# Substitutions in a nanobody against a DUF4304 domain-containing protein

The target, a DUF4304 domain-containing protein from Actinomycetes: MVKTILVEALNEVFKPLGFRKKSTNWYRVSGDLYCVVSVQDSSWDESCYVNIGFAPAAKVKASWLPESKCLVRFRADTITSISREGLDLLSGEVAEAGGEGGLRVALVEKVASPVARAVNSIDNIQGLTSLLRTSISDQVFIHREIRDELLAEG

The starting nanobody, numbered sequentially: EVQLVESGGGLVQPGGSLRLSCAASGFTISNDPLGWFRQAPGQEREFVALIRRTGSRTDYSDSAKGRFTISRDNAKNTVYLQMNSLKPEDTGVYFCAAENPFIYSDDRAESAYWGQGTQVTVSS

Structure prediction before any mutation:
Amino acid sequence: MVKTILVEALNEVFKPLGFRKKSTNWYRVSGDLYCVVSVQDSSWDESCYVNIGFAPAAKVKASWLPESKCLVRFRADTITSISREGLDLLSGEVAEAGGEGGLRVALVEKVASPVARAVNSIDNIQGLTSLLRTSISDQVFIHREIRDELLAEG
Amino acid sequence: EVQLVESGGGLVQPGGSLRLSCAASGFTISNDPLGWFRQAPGQEREFVALIRRTGSRTDYSDSAKGRFTISRDNAKNTVYLQMNSLKPEDTGVYFCAAENPFIYSDDRAESAYWGQGTQVTVSS
Repeated sequence: MVKTILVEALNEVFKPLGFRKKSTNWYRVSGDLYCVVSVQDSSWDESCYVNIGFAPAAKVKASWLPESKCLVRFRADTITSISREGLDLLSGEVAEAGGEGGLRVALVEKVASPVARAVNSIDNIQGLTSLLRTSISDQVFIHREIRDELLAEG
Repeated sequence: EVQLVESGGGLVQPGGSLRLSCAASGFTISNDPLGWFRQAPGQEREFVALIRRTGSRTDYSDSAKGRFTISRDNAKNTVYLQMNSLKPEDTGVYFCAAENPFIYSDDRAESAYWGQGTQVTVSS
């Protein structure tokens, strides 16, 4: 099952970067910014999604915040350099040479590592705000509560 | 904003063919599962066809198998439903839908972006 192997690949990459794990979620506060990376099952087929949530750290009252409750939410394919081949691996229908071990290596290289690079490049509120002022904001969920606050400054 | 716009519906005789189109804007269709659903008057919306994220795997309802073909053109950000050997019971409004990954729900209707629908009428 691709989800199990994906979770292993994500844990291999994110744990050394100081992320804590809760179920299939990896979260961290970096400076003033909370970040969580989550695996979501599709309700339509057998594929998985990798989702990325951000919130100002000051707005996170518990030890962690689920991605679905974050004020800025991305699909990994929106802000990462994940190739078409990497995205296809998440379908669970792609055979890889080397069985489960080969699939794990492919998921590390083509999915987890690109996600980690994207997340690390957004390590404070200023960095997030700068990204959201680009055209990428058309493909991002920004909660109405904070949209004007995040995007009002030039 | 995400929009799905269906077209290609109409009136056809039994045994005829129609090709439905669904143009997507505001997201990239190649990254999400997409499907066609239909609704006859007084009935619940029912599944017709699904094309999976990779595009290499498709699923069909029992009534659609062998007669309908779902496909997509990623360059045009468009999903198609080729409907052959149409029957009166295929009459209804056909909706294009895509999974909305920002909604965590097992209910497909709640977790989807929906189009406005296009009417298909199969009548002699």

All structures and binding outcomes here are computed predictions, not assay measurements.

## Leucine in place of Asp32, lysine in place of Arg57

Q: Binder Asp32 forms a salt bridge with target Arg75, and binder Arg57 with target Glu93. Do these substitutions improve or worsen predicted binding?

A: They improve it, making this mutant the best design so far. Leu32 lies against target Tyr49 and Arg75, while Lys57 only grazes Glu93. Nonpolar packing may outweigh the lost salt bridges, though neither substitution is tested alone.

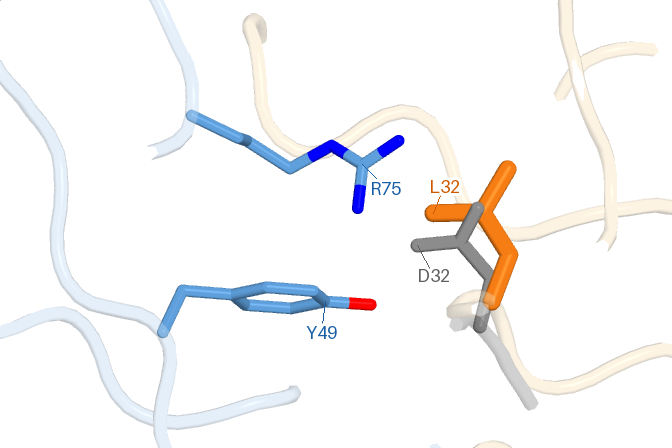
Leucine (orange) in place of Asp32 (gray), with target Tyr49 and Arg75 (blue). In every panel, a dashed line is a polar contact in that particular model; a bond that most other predictions lack is treated as absent in the text.

## Aspartate in place of Leu32, valine in place of Ala97

Q: Binder Leu32 contacts target Tyr49 and Arg75; Ala97 in CDR3 contacts target Trp44. Should this mutant be considered a predicted downgrade?

A: Yes, a large one, and it is dropped. Asp32 regains its salt bridge, and Val97 still meets Trp44. Position 32 again seems to favor packing, although valine's bulk could also hurt.

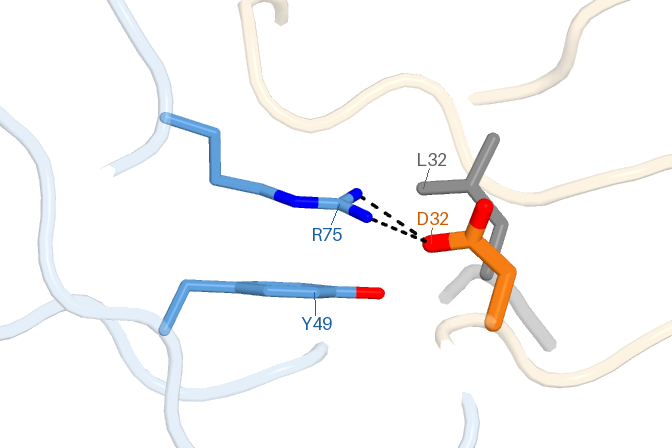
Aspartate in place of Leu32, with target Tyr49 and Arg75.

## Tyrosine in place of Arg53, leucine in place of Glu99

Q: Binder Arg53 contacts target Tyr49 and the Cys48 backbone; binder Glu99 hydrogen-bonds to target Ser42, Ser43 and Tyr49. Predicted gain, loss or no change?

A: A large loss, so neither stays. Tyr53 meets target Leu87. Leu99 touches target Trp44 and Tyr49 but cannot supply glutamate's hydrogen bonds, a likely cost.

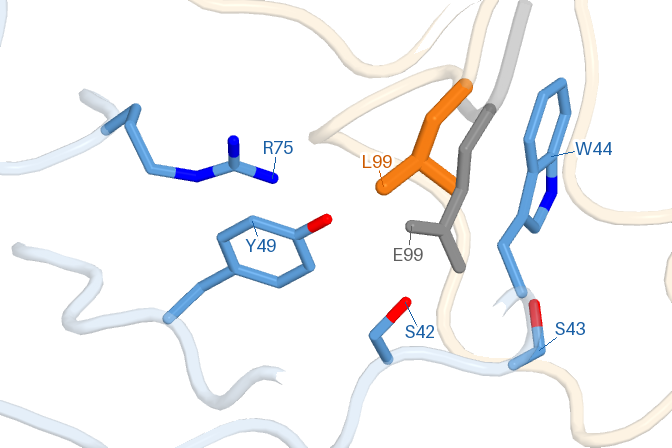
Leucine in place of Glu99, with target Ser42, Ser43, Trp44 and Tyr49.

## Valine in place of Leu34, glutamine in place of Ala109

Q: Binder Leu34 grazes target Trp44, and binder Ala109 makes no lasting contact. Does this pair confer improved recognition?

A: Yes, predicted recognition improves, and both carry forward. Neither residue gains contacts, so the cause is unclear. Elsewhere, binder Ser30, Arg53 and Arg108 gain hydrogen bonds to target Arg84, Ser47 and Trp44 respectively, perhaps because the loops resettle.

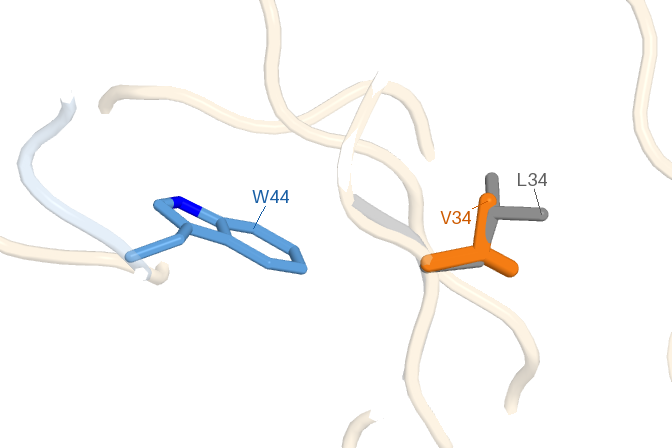
Valine in place of Leu34, with target Trp44.

## Glycine in place of Arg52, arginine in place of Lys57

Q: Binder Arg52 touches target Asp45 and pairs with Glu93, which binder Lys57 now also contacts. Would this mutant be a stronger or weaker candidate?

A: Neither; it is predicted to be about equivalent and is not adopted. Gly52 hardly reaches the target, while Arg57 keeps the Glu93 contact. New packing by binder Arg53 and Thr54 may offset the missing salt bridge.

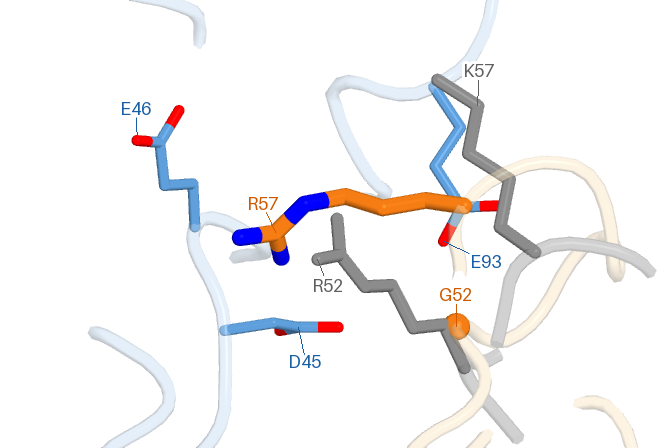
Glycine in place of Arg52 and arginine in place of Lys57, with target Asp45, Glu46 and Glu93.

## Asparagine in place of Phe102, glycine in place of Asp106

Q: In CDR3, Phe102 rests against target Arg73 and Phe141, and Asp106 brushes target Ser43. Do these substitutions improve or worsen predicted binding?

A: They worsen it greatly and are discarded. Asn102 retains a backbone hydrogen bond to Arg73 but loses the ring's packing, which probably matters. Gly106 could also loosen the loop.

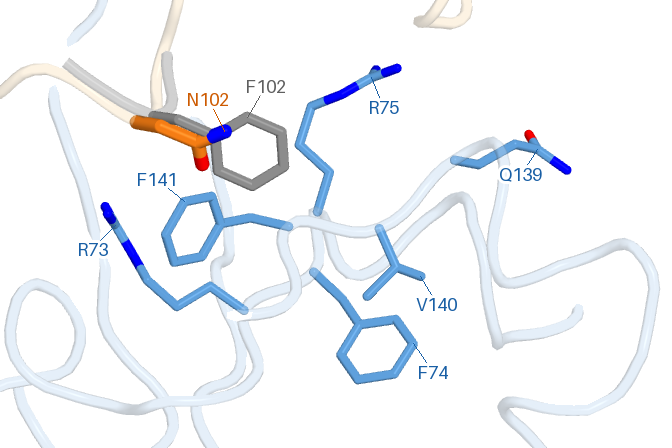
Asparagine in place of Phe102, with target Arg73, Phe74 and Phe141.

## Leucine in place of Thr54, threonine in place of Asp106

Q: Thr54 in CDR2 touches target Asp88 and hydrogen-bonds to Ser91; binder Asp106 brushes target Ser43. Is this mutant a predicted downgrade?

A: No, an upgrade, and it becomes the best design so far. Leu54 spans target Asp88, Ser91 and Glu93, its backbone hydrogen-bonding to Glu93, while binder Arg52 gains a salt bridge to target Glu46. Leucine's reach may seat CDR2 better, though Thr106, still scarcely in contact, could contribute.

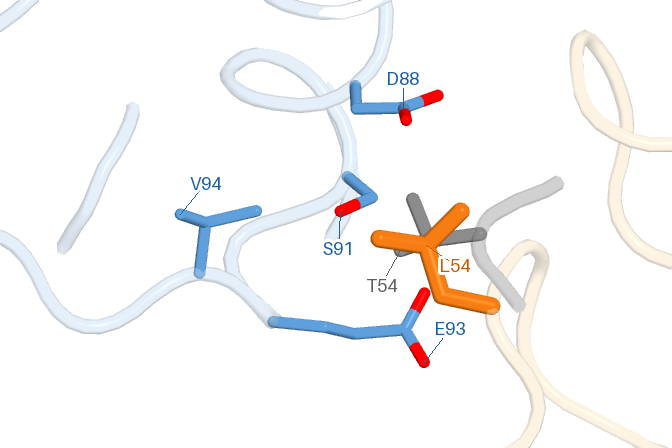
Leucine in place of Thr54, with target Asp88, Ser91 and Glu93.

## Glutamine in place of Phe102, threonine in place of Arg108

Q: Binder Phe102 now nestles against target Arg73, Phe74, Gln139 and Phe141; binder Arg108 touches target Trp44. Predicted gain, loss or no change?

A: Loss, so neither is kept. Thr108 still touches Trp44, but Gln102 holds only the backbone bond to Arg73. As with asparagine, an amide seems a poor substitute for a ring on this partly aromatic patch.

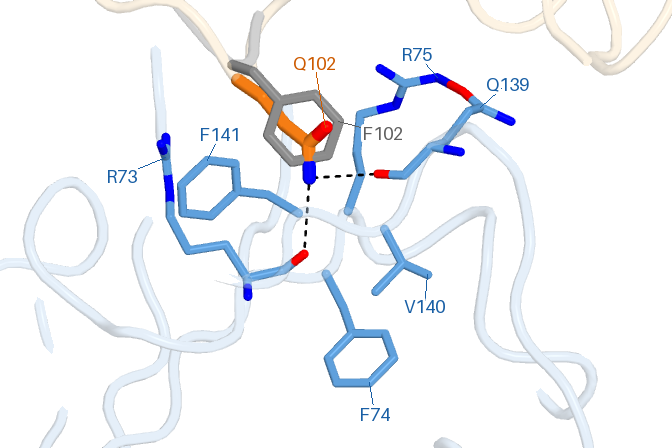
Glutamine in place of Phe102, with target Arg73, Phe74, Gln139 and Phe141.

## Arginine in place of Leu54, tryptophan in place of Pro101

Q: Binder Leu54 spans target Asp88, Ser91 and Glu93; Pro101 in CDR3 sits against target Tyr49 and Arg75. Does this pair improve recognition?

A: No, predicted recognition worsens sharply, and the mutant is dropped. Arg54 pairs with Asp88 but approaches the like-charged target Arg84, which loses its hydrogen bonds to CDR1. Trp101 adds contacts with target Asn51 and Phe74, yet its bulk may displace neighboring loops.

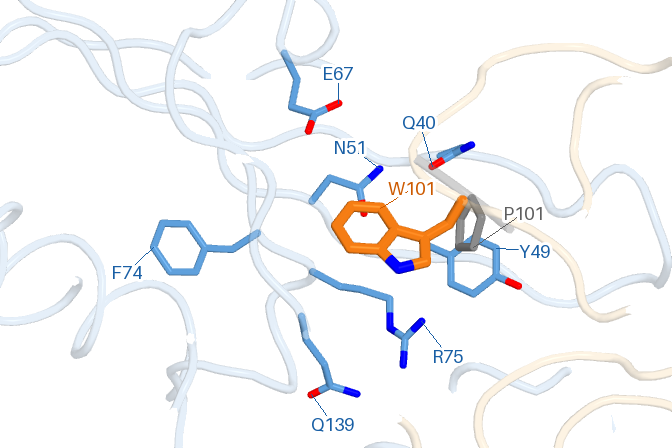
Tryptophan in place of Pro101, with target Tyr49, Asn51, Phe74 and Arg75.

## Isoleucine in place of Leu54, threonine in place of Ser111

Q: Binder Leu54 covers target Asp88, Ser91 and Glu93; binder Ser111 skims target Ser43 and Trp44. Would this mutant be a stronger or weaker candidate?

A: Much weaker, by prediction, and it is set aside. Thr111 hydrogen-bonds to Ser43 and Trp44, but Ile54 keeps only the Ser91 contact. Branching next to the backbone, shared with the earlier Thr54, may fit less well.

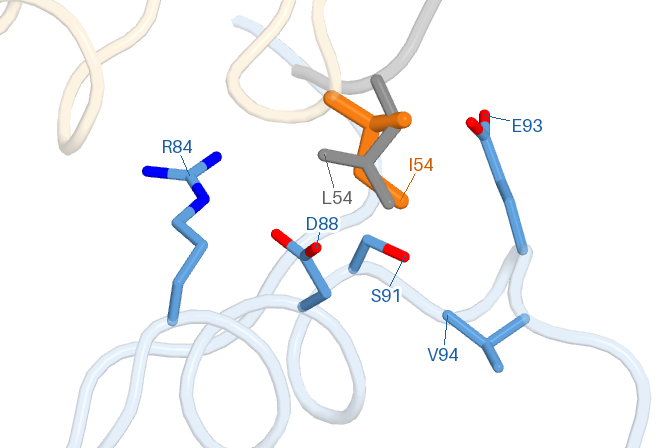
Isoleucine in place of Leu54, with target Asp88, Ser91 and Glu93.

## Tyrosine in place of Leu54, methionine in place of Tyr104

Q: Binder Leu54 contacts target Asp88, Ser91 and Glu93. Binder Tyr104 touches target Gln40 and Ser68 and hydrogen-bonds to Asn51 and Glu67. Does predicted binding improve or worsen?

A: It worsens greatly, so neither stays. Tyr54 shifts to target Asp77 and Leu87, while Met104 makes little contact. Both sets of lost interactions probably matter, and methionine has no hydroxyl to replace tyrosine's.

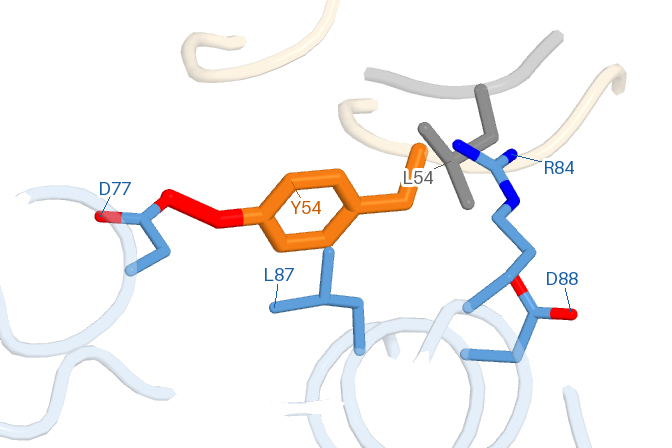
Tyrosine in place of Leu54, the old binder overlaid on the new pose, with target Asp77, Arg84, Leu87 and Asp88.

## Tryptophan in place of Leu32, lysine in place of Gly35

Q: In CDR1, Leu32 leans on target Tyr49, and Gly35 scarcely reaches target Trp44. Should this mutant count as a predicted downgrade?

A: Yes, a severe one, and it is discarded. Trp32 meets target Arg75 instead. Lys35 reaches Trp44, but binder Phe37 loses its contact there, suggesting crowding.

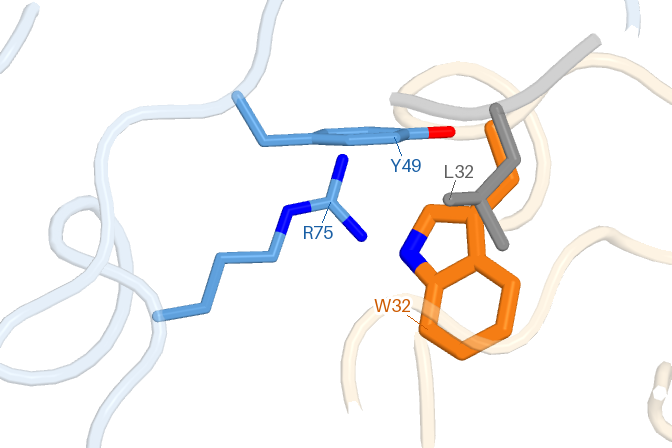
Tryptophan in place of Leu32, with target Tyr49 and Arg75.

## Tyrosine in place of Leu54, arginine in place of Pro101

Q: Binder Leu54 lies across target Asp88, Ser91 and Glu93, and binder Pro101 against target Tyr49 and Arg75. Predicted gain, loss or no change?

A: A large loss; the best design so far stands. Tyr54 contacts only target Leu87. Arg101 forms a salt bridge with target Asp77 but puts positive charge beside Arg75, which may compound the loss of leucine's packing.

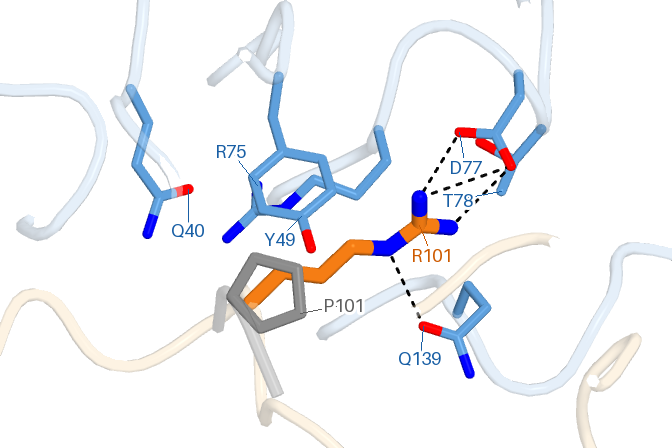
Arginine in place of Pro101, with target Tyr49, Arg75 and Asp77.

## Phenylalanine in place of Pro101, threonine in place of Ser111

Q: Binder Pro101 contacts target Tyr49 and Arg75; binder Ser111 grazes target Ser43 and Trp44. Does this pair confer improved recognition?

A: No, predicted recognition worsens, and neither is kept. Phe101 trades Tyr49 for target Asn51, while Thr111 again gains hydrogen bonds. Proline's compact rigidity may matter, though threonine could share the blame.

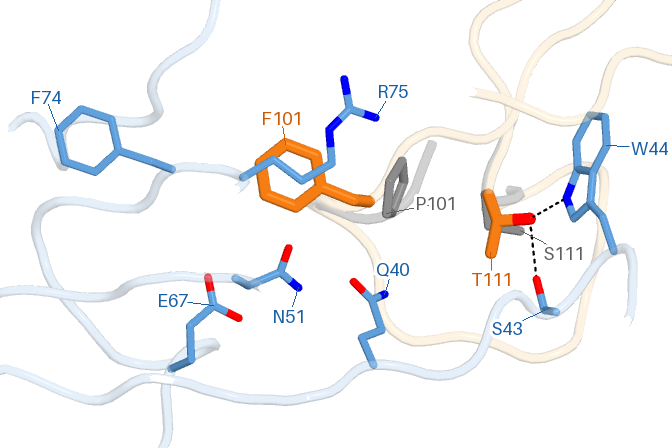
Phenylalanine in place of Pro101 and threonine in place of Ser111, with target Ser43, Trp44, Asn51 and Arg75.

## Leucine in place of Asn31, tryptophan in place of Leu50

Q: Binder Asn31 touches target Asp77 and hydrogen-bonds to Arg84; binder Leu50 flanks target Trp44. Is this mutant a stronger or weaker candidate?

A: Weaker, the prediction suggests, so it is dropped. Leu31 contacts target Asp77 and Leu87 without the hydrogen bond. Trp50 bonds to the Trp44 backbone but may crowd out binder Phe37, which loses contact.

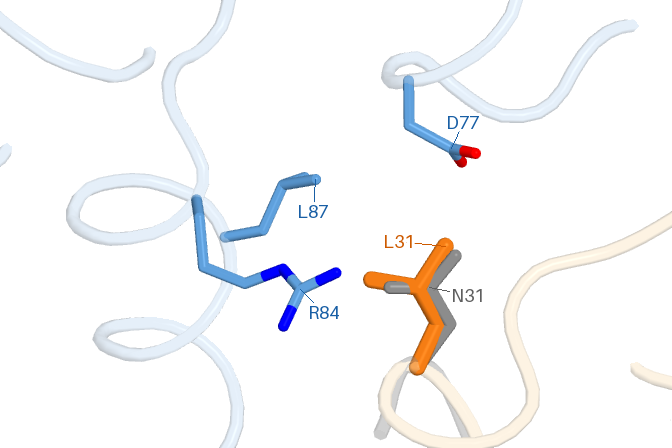
Leucine in place of Asn31, with target Asp77, Arg84 and Leu87.

## Tyrosine in place of Ala98, tryptophan in place of Arg108

Q: Binder Arg108 rests on target Trp44, which binder Ala98 merely brushes. Do these substitutions improve or worsen predicted binding?

A: They worsen it and are not adopted. Trp108 and Tyr98 meet Trp44 much as their predecessors do, so their contacts do not explain the result.

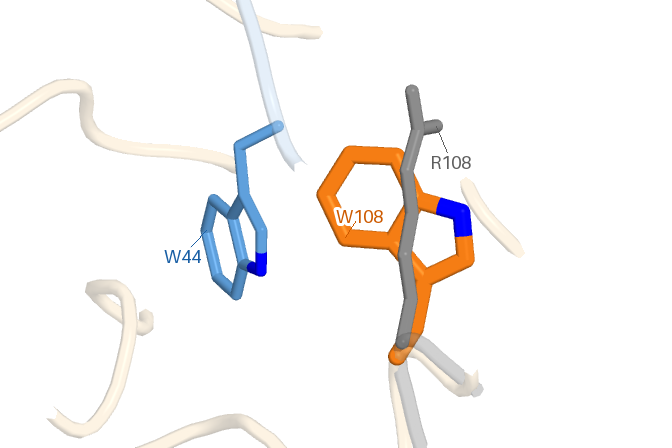
Tryptophan in place of Arg108, with target Trp44.

## Glutamine in place of Asn31, lysine in place of Ser56

Q: Binder Asn31 engages target Asp77 and Arg84; binder Ser56 hydrogen-bonds to target Glu93 through backbone and side chain. Is this mutant a predicted downgrade?

A: Yes, and it is set aside. Gln31 makes only glancing contacts, and Lys56 none that persist, despite a charge complementary to Glu93. Short polar side chains seem to fit these hydrogen-bonding sites better.

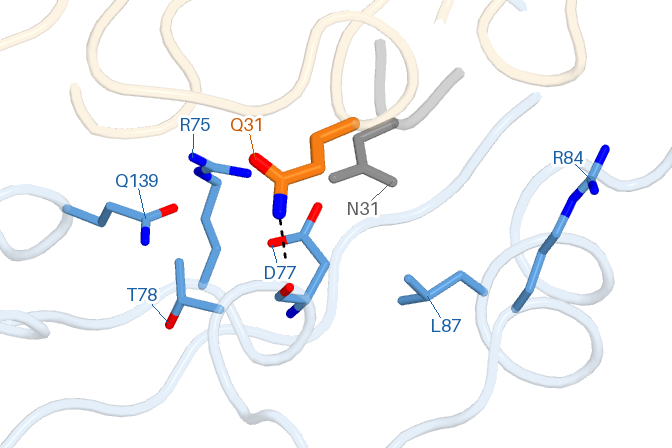
Glutamine in place of Asn31, with target Arg75, Asp77 and Arg84.

## What this target wants from a binder

The best design overall carries Leu32, Val34, Leu54, Lys57, Thr106 and Gln109. It is predicted to bind far better than the starting nanobody, with a confidently modelled interface.

Its sequence: EVQLVESGGGLVQPGGSLRLSCAASGFTISNLPVGWFRQAPGQEREFVALIRRLGSKTDYSDSAKGRFTISRDNAKNTVYLQMNSLKPEDTGVYFCAAENPFIYSTDRQESAYWGQGTQVTVSS

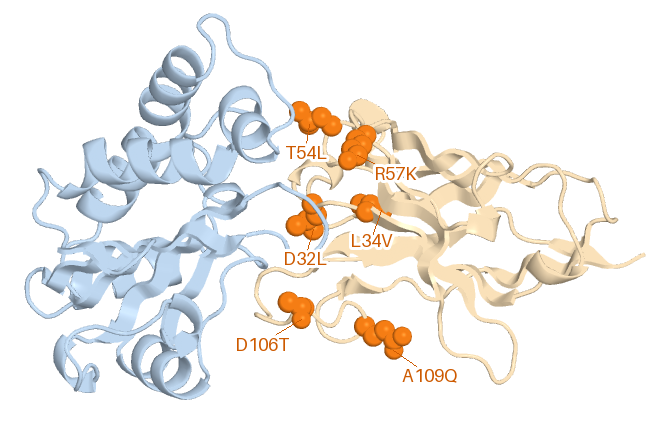
The final complex, with the target pale blue, the binder pale orange and the substituted side chains as orange spheres.

Because substitutions come in pairs, preferences at single positions are inferences. In CDR3, the predictions favor Glu99 for hydrogen bonds to target Ser42, Ser43 and Tyr49, compact Pro101 beside target Arg75, aromatic Phe102 against target Phe141, and Tyr104 for bonds to target Asn51 and Glu67. They also favor keeping binder Pro33, Phe37, Leu50 and Ala97 around target Trp44.

In CDR1 and CDR2, they favor leucines at 32, against target Tyr49, and at 54, across target Asp88, Ser91 and Glu93. Short polar residues at binder positions 31 and 56 appear to suit target Arg84 and Glu93.

The predictions disfavor extra bulk around target Trp44, large side chains at binder position 101, and new arginines near target Arg75 or Arg84. An added salt bridge or hydrogen bond is no assurance of better predicted binding when existing packing is lost.